Nanobody design against the bacterial putative mRNA interferase YoeB

YoeB target sequence: MKTKQRESVFQPEFREDLRYWVETDRKIALRVLDLVEAIMREPFSGIGKPEPLKYLASGTWSRRLTQEHRIVYLVRDDRIDFLQARYHY

Starting nanobody, numbered sequentially along the chain: QVQLQESGGGLVQPGGSLRLSCAASGFAFSRAFMNWVRQAPGEGREWVSSIGPKRAQSYYADSVKGRFTIARDNVKNTLYLLMDSLKSDDTAVYYCARLDLRAGSEGDPSLSWGQGTQVTVSS

This is the structural model for those sequences.
Amino acid sequence: MKTKQRESVFQPEFREDLRYWVETDRKIALRVLDLVEAIMREPFSGIGKPEPLKYLASGTWSRRLTQEHRIVYLVRDDRIDFLQARYHY
Amino acid sequence: QVQLQESGGGLVQPGGSLRLSCAASGFAFSRAFMNWVRQAPGEGREWVSSIGPKRAQSYYADSVKGRFTIARDNVKNTLYLLMDSLKSDDTAVYYCARLDLRAGSEGDPSLSWGQGTQVTVSS
């Protein structure tokens, strides 16, 4: 019996945020990747205090990356879009 | 002091078109995940469309897909919603909303809202 499998899609801002973390704080960059793997395995539960975001597209969630920063992602039937991984003041 | 000010609403006949604008200030607009949300009389708020930062992907509710286009102008700090083929079901107050990833320790991510602009589709 086939479990639902999704592709991971890194949107441009997420790729820029990941690059930012690689350049400035390697530990946080590794945590981004850990969260991506956790999200792909179990998009609605797990590490980083997953929270659905009200009033956005159904399936839009966040997880804590640090006290100040979050990963935002959108869960669809065939893919998960990773949207952001850094707060932009 | 985040500010969002919607404009461009009005009364239009079914099949008509409108262009909504949202002037934004007080935050890095080009880096923000921006949204349109609407509220019909006596109903809750309903997500309409989103656009990611910079030249990111656009997303649409099924009810508006193919009729509405979200766009952003990062030089003018303005969000747009181009609405075509309007139906009576599109009658609502339309809100511009910014996803605020740092809002409150208990509240966590939330939306910052504009004042709204009324769209009325009536024959």
């Amino acid at each position: 019996m086939k479990t639902k499998q999704r592709e991971s899609v890194f949107q441009p801002e997420f790729r820029e945020d990941l690059r930012y973390w690689v350049e400035t704080d390697r530990k946080i960059a590794l945590r981004v990747l850990d969260l991506v793997e956790a999200i792909m395995r179990e998009p609605f539960s797990g590490i980083g205090k997953p929270e659905p975001l009200k009033y956005l597209a159904s399936g839009t969630w966040s997880r804590r990356l640090t006290q100040e920063h979050r990963i935002v992602y959108l869960v669809r039937d065939d893919r998960i879009d990773f949207l952001q991984a850094r707060y932009h003041y | 002091q985040v500010q969002l000010q919607e404009s461009g609403g009005g009364l239009v006949q079914p099949g008509g078109s409108l262009r909504l604008s949202c002037a934004a200030s007080g935050f890095a607009f080009s880096r923000a995940f921006m949204n349109w949300v609407r509220q019909a009389p006596g109903e809750g708020r309903e997500w309409v469309s989103s656009i990611g930062p910079k030249r990111a992907q656009s997303y649409y509710a099924d009810s508006v897909k193919g009729r509405f286009t979200i766009a952003r102008d990062n030089v003018k700090n303005t969000l747009y919603l181009l609405m075509d083929s309007l139906k009576s079901d599109d009658t609502a107050v339309y809100y511009c909303a910014r996803l605020d990833l740092r809002a409150g320790s208990e509240g966590d991510p939330s939306l910052s809202w504009g004042q709204g602009t009324q769209v009325t589709v009536s024959s």

All structures and binding effects described here were computed, not measured.

1. Arg31Asn + Phe33Leu + Gln57Val was tried on the starting design, the first baseline. In the nanobody's CDR1, Arg31 had formed salt bridges with target Glu13 and Glu16 and a hydrogen bond with His88, close to the like-charged Arg86. Phe33 had rested on target Leu83, and Gln57 in CDR2 had grazed target Gln11. Predicted binding was about unchanged, so the baseline stayed. Asn31 lost the salt bridges and Leu33 made only faint contact, while Val57 settled against target Gln11 and Pro12. These effects may have cancelled.

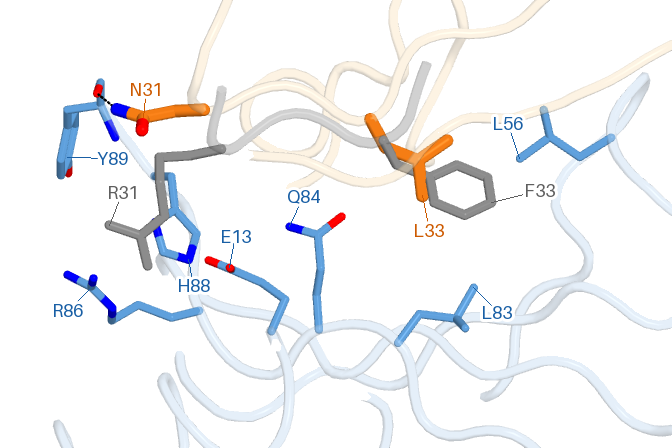
Arg31Asn and Phe33Leu, with old side chains in gray, new ones in orange and target residues, including Glu13, Leu83 and His88, in blue. The close-ups each come from a single predicted structure, whose polar contacts are dashed; the description keeps to bonds found in a majority of the models.

2. Ala28Trp enlarged a CDR1 residue that had only brushed target Tyr89. The prediction hardly moved, and the replacement was dropped. The indole lay against Tyr89, but covering this terminal residue apparently added little.

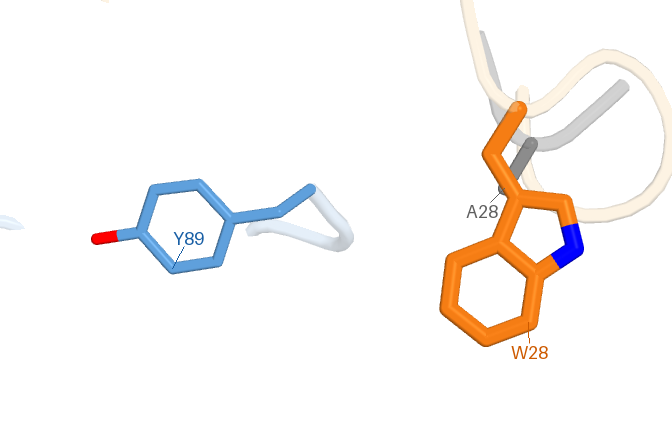
Ala28Trp beside target Tyr89.

3. Arg98Tyr + Leu111Phe altered CDR3, where Arg98 had lightly touched target Tyr87 and His88, and Leu111 had leaned on target Tyr55 and Leu56. Neither a gain nor a loss was predicted, and the baseline stood. Tyr98 scarcely reached Tyr87, while Phe111 kept both of leucine's partners, suggesting that this patch accepted another nonpolar side chain.

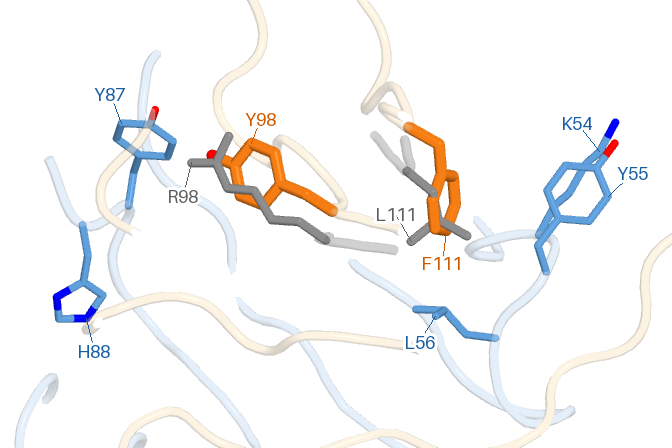
Leu111Phe and Arg98Tyr with target Tyr55, Leu56, Tyr87 and His88.

4. Asp100Glu + Leu111Asn changed a CDR3 aspartate that had skimmed target Tyr87, along with the leucine on target Tyr55 and Leu56. The pair gave a predicted loss and was discarded. Glu100 remained marginal, Asn111 made no lasting contact, and the pose shifted. A small polar amide probably could not replace leucine on this hydrophobic patch, though neither replacement was tested alone.

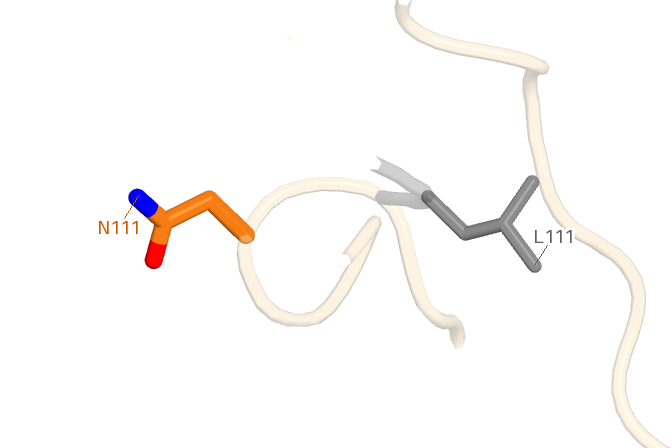
Leu111Asn, with the earlier binder laid onto the new pose.

5. Phe33Gln + Asn35Glu + Leu111Tyr replaced the binder residues lying on target Leu83, on Leu56, and on Tyr55 and Leu56, respectively. A large predicted loss ruled the set out. The nanobody could not be placed reliably, so there were no new contacts to interpret. Putting a polar amide and a charge against target leucines was a plausible cause, since burying such groups without partners is costly.

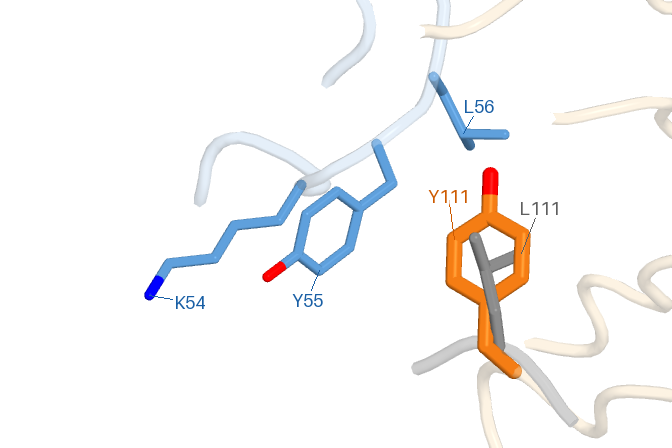
Leu111Tyr laid onto the earlier design's pose, near target Lys54, Tyr55 and Leu56.

6. Gln57His revisited the CDR2 residue at the edge of target Gln11. It came out level with the baseline in predicted binding and was not kept. His57 sat more fully against Gln11, and binder Arg98 gained a hydrogen bond to target Tyr87, without evident benefit.

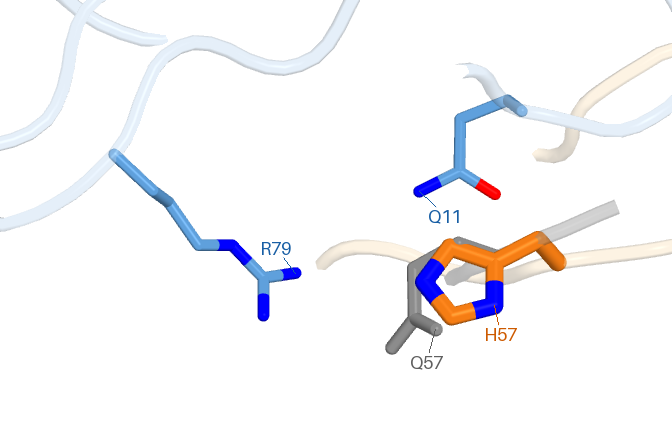
Gln57His with target Gln11 and Arg79.

7. Phe33Glu + Lys54Leu + Tyr59His spanned CDR1 and CDR2. Phe33 had covered target Leu83, Lys54 had paired with target Glu16, and Tyr59 had lain across target Leu74 and Leu83 while hydrogen bonding to Asp81. The predicted loss was large, and the baseline was retained. Glu33 and His59 only grazed the target, and Leu54 found no stable partner. Removing both aromatic rings from the leucine surface likely did much of the damage.

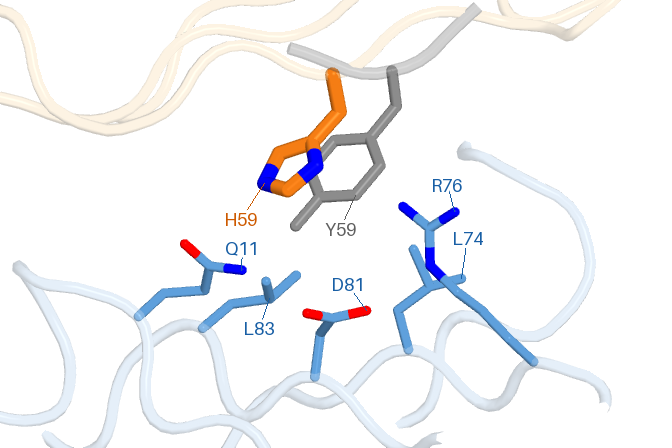
Tyr59His with target Leu74, Arg76, Asp81 and Leu83.

8. Phe33Ile alone exchanged the ring on target Leu83 for a branched aliphatic side chain. This brought a predicted gain and became the baseline. Ile33 still rested on Leu83, so the contacts did not explain the difference. Its shape may have fitted the target strand better. Leucine had shown no such benefit in trial 1, although other replacements accompanied it.

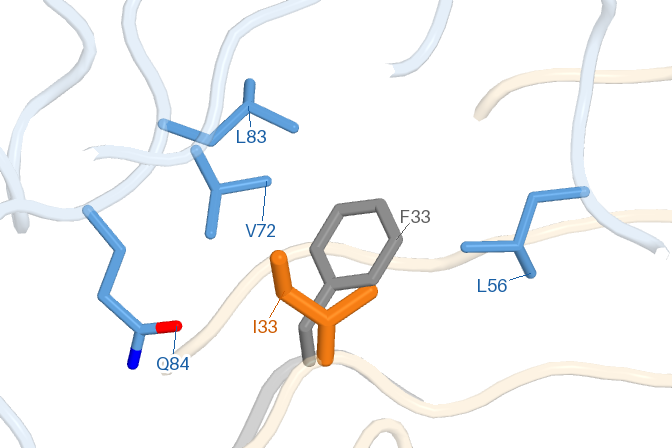
Phe33Ile among target Leu56, Val72, Leu83 and Gln84.

9. Arg31His + Ser105Gly came next. In this baseline Arg31 had a salt bridge to target Glu13 and hydrogen bonds to Gln84 and His88, but still sat near target Arg86. Ser105 in CDR3 had no lasting contact. A gain was predicted, and both replacements were carried forward. His31 lay against Glu13 and His88, hydrogen bonded to both and kept the backbone bond to Gln84, while Gly105 stayed free. Binder Gln57 also gained hydrogen bonds to target Gln11 and Arg79. A mostly neutral histidine may have eased repulsion from Arg86 while holding Glu13, which asparagine had not held, but a contribution from glycine could not be excluded.

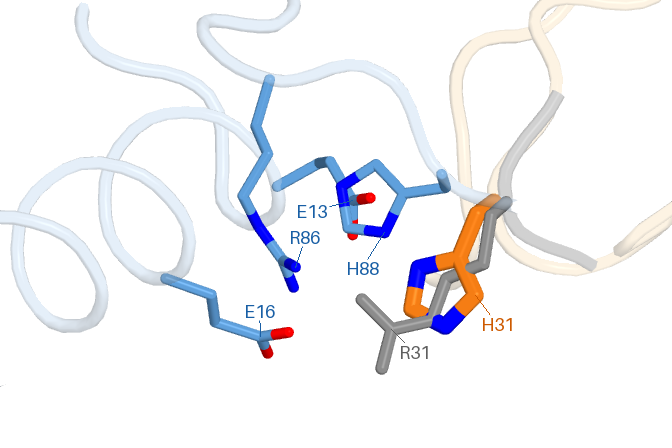
Arg31His with target Glu13, Glu16, Arg86 and His88.

10. Asn35Trp + Pro53Tyr introduced aromatic rings where Asn35 had met target Leu56 and Pro53, in CDR2, had met target Glu13. The result was a large predicted loss, and neither was kept. Trp35 still touched Leu56, and Tyr53 hydrogen bonded to target Glu13 and His88, but binder His31 lost its hold on target Glu13 and Gln84. The added bulk probably displaced useful contacts.

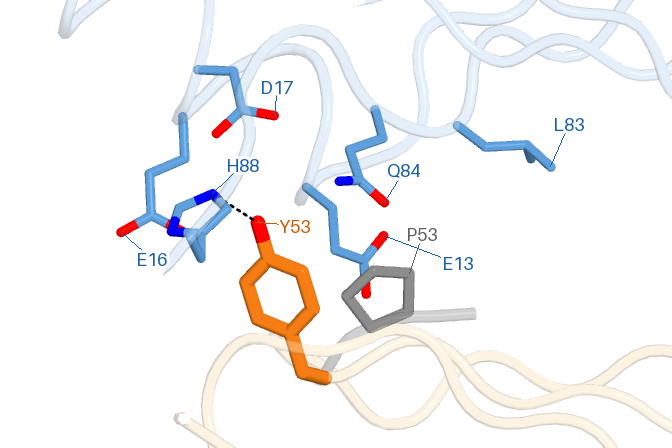
Pro53Tyr with target Glu13, Glu16, Gln84 and His88.

11. Gly52Leu + Lys54Leu + Pro109Gly altered CDR2 and CDR3. Gly52 had lacked a regular partner, Lys54 by now only brushed target Glu13 and Glu16, and Pro109 had pressed on target Leu53 and Arg70. With a predicted gain, this became the baseline. Leu52 reached target Gln11 and Leu83, Leu54 covered Pro12 and Glu13 on the target helix, and Gly109 made no persistent contact. New nonpolar packing by CDR2 seemingly outweighed the lost proline contacts. Lys54Leu had found no partner in trial 7, so its role probably depended on its neighbours.

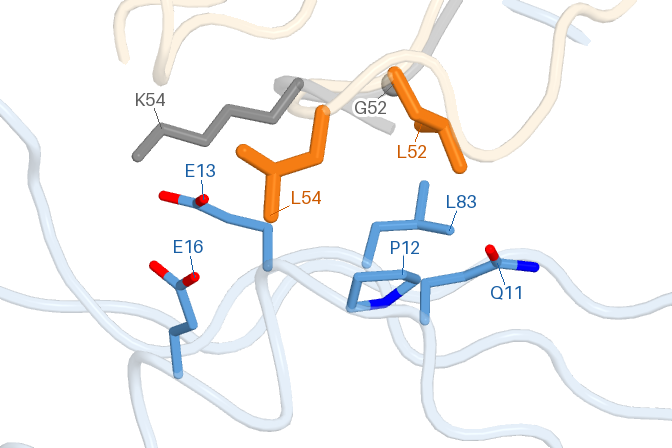
Lys54Leu and Gly52Leu with target Gln11, Pro12, Glu13 and Leu83.

12. Arg55Gly removed a CDR2 side chain that had not consistently touched the target. Predicted binding held steady, as did the baseline. Binder Leu52 and Leu54 gained contacts with target Glu13 while His31 lost its own, possibly an even trade.

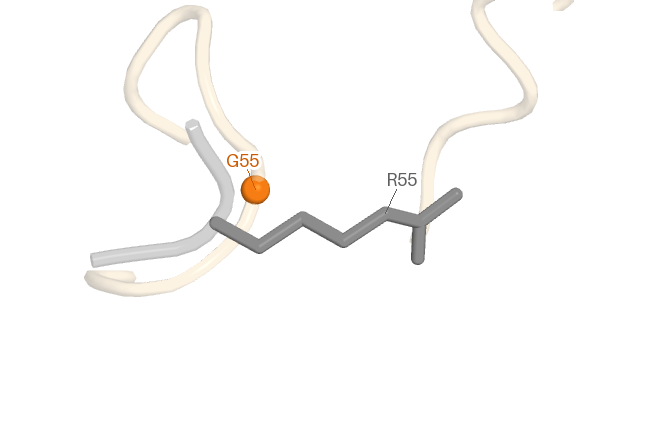
Arg55Gly in the nanobody.

13. Asn35Ser + Pro53Val + Leu101Asn changed the binder residues on target Leu56 and Glu13, plus a CDR3 leucine that had rested on target Leu53 and Arg70. A predicted loss followed, and the set was dropped. Ser35 hydrogen bonded to the backbone of target Tyr55, but Val53 disengaged and Asn101 kept only Arg70. Binder Ile33, Leu52 and Leu54 also lost contacts, suggesting a general loosening that could not be assigned to one replacement.

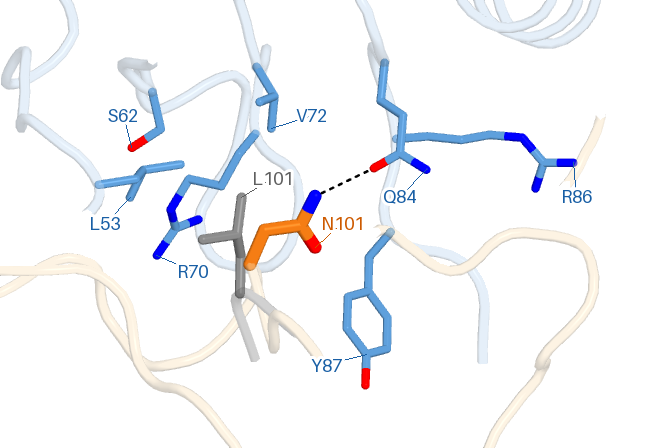
Leu101Asn with target Leu53, Arg70, Val72 and Tyr87.

14. Gln57Thr shortened a residue that had hydrogen bonded to target Gln11 and Arg79. No appreciable change was predicted, and glutamine stayed. Thr57 merely grazed Gln11, but neighbouring CDR2 residues gained contacts with target Pro12 and Glu13, which may have compensated.

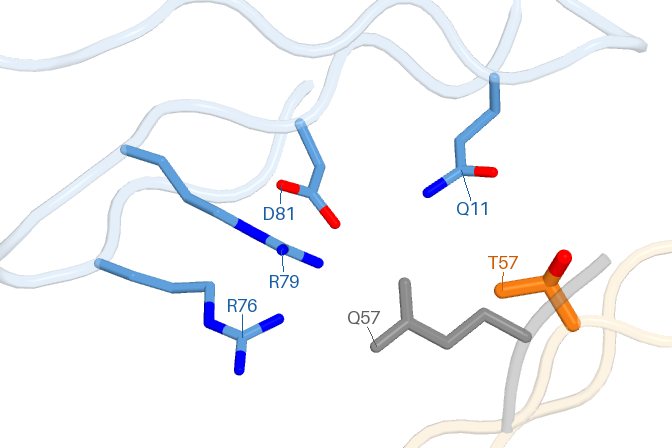
Gln57Thr with target Gln11, Arg76, Arg79 and Asp81.

15. Leu101Phe + Gly104Ile enlarged the leucine on target Leu53 and Arg70 and a CDR3 glycine that had just reached Arg70. The variant roughly tied with the baseline in predicted binding and was set aside. Phe101 spread over target His69, Arg70, Val72, Arg86 and Tyr87, and Ile104 took up Leu53 and Arg70. Contacts lost elsewhere, including that of binder Ala56 with target Pro12, perhaps offset the added packing.

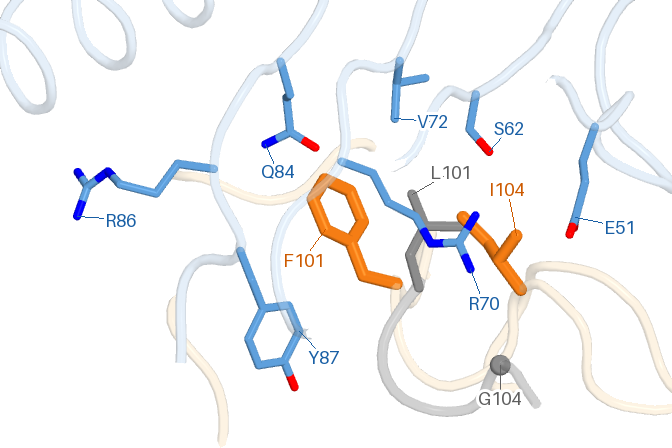
Leu101Phe and Gly104Ile with target Arg70, Val72, Arg86 and Tyr87.

16. Leu101Phe + Gly107Glu replaced the same leucine and a CDR3 glycine that had faintly touched target Glu51. The prediction was essentially flat, leaving the baseline in place. Phe101 met target Leu53, Ser62, Arg70 and Val72, and the backbone of Glu107 hydrogen bonded to target Tyr55. Binder Tyr59 lost its bond to target Asp81, so the interface seemed rearranged without net benefit.

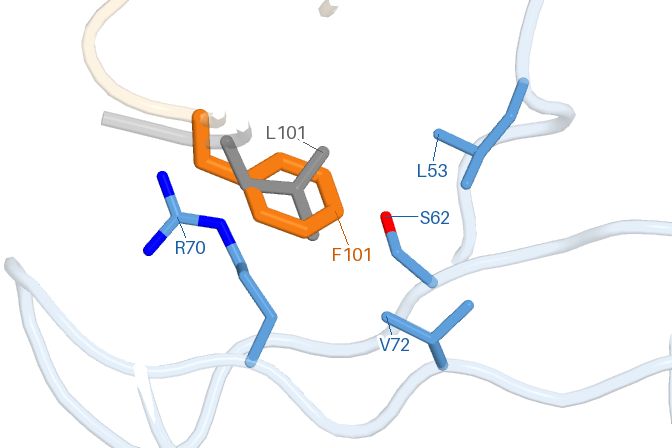
Leu101Phe with target Leu53, Ser62, Arg70 and Val72.

The best design came from trial 11 and carried Arg31His + Phe33Ile + Gly52Leu + Lys54Leu + Ser105Gly + Pro109Gly. It showed a large predicted gain over the start, with a confidently modelled interface.

Final sequence: QVQLQESGGGLVQPGGSLRLSCAASGFAFSHAIMNWVRQAPGEGREWVSSILPLRAQSYYADSVKGRFTIARDNVKNTLYLLMDSLKSDDTAVYYCARLDLRAGGEGDGSLSWGQGTQVTVSS

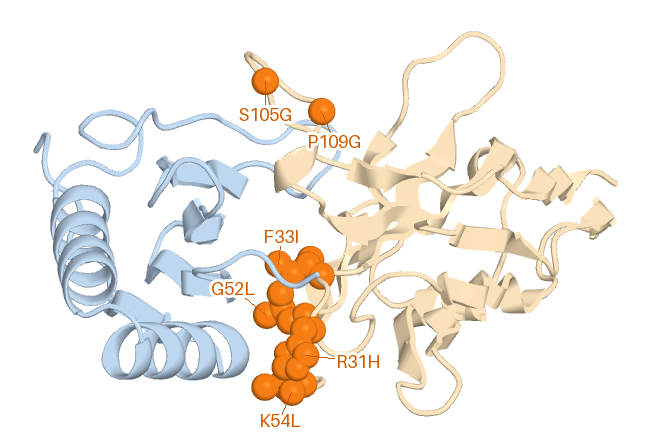
The whole final complex, with the target in pale blue, the binder in pale orange and side chains that differ from the start as orange spheres.

Against YoeB, the predictions favored aliphatic side chains over target Leu83 and the nearby helix: isoleucine at binder position 33, the only gain isolated to one replacement, and leucines at 52 and 54. At binder position 31 they leaned toward histidine, which linked target Glu13 and His88 without a fixed positive charge near Arg86.

The favored interface also kept binder Tyr59 on target Leu74 and Asp81, and binder Leu99 and Leu101 over target Val72, Leu53 and Arg70. Binder Arg98, Asp100 and Arg102 supplied hydrogen bonds to the target's tail, Tyr87 to Tyr89. Target Tyr55 was surrounded by framework Arg45, Trp47 and Trp113 and by a nonpolar residue at binder position 111, where leucine or phenylalanine served.

The predictions disfavored combinations that put polar side chains at binder positions 33, 101 or 111, or that replaced Asn35, Pro53 or Tyr59, although none of those replacements was tested alone. Extra bulk at binder positions 28, 101 and 104 added contacts but no predicted gain.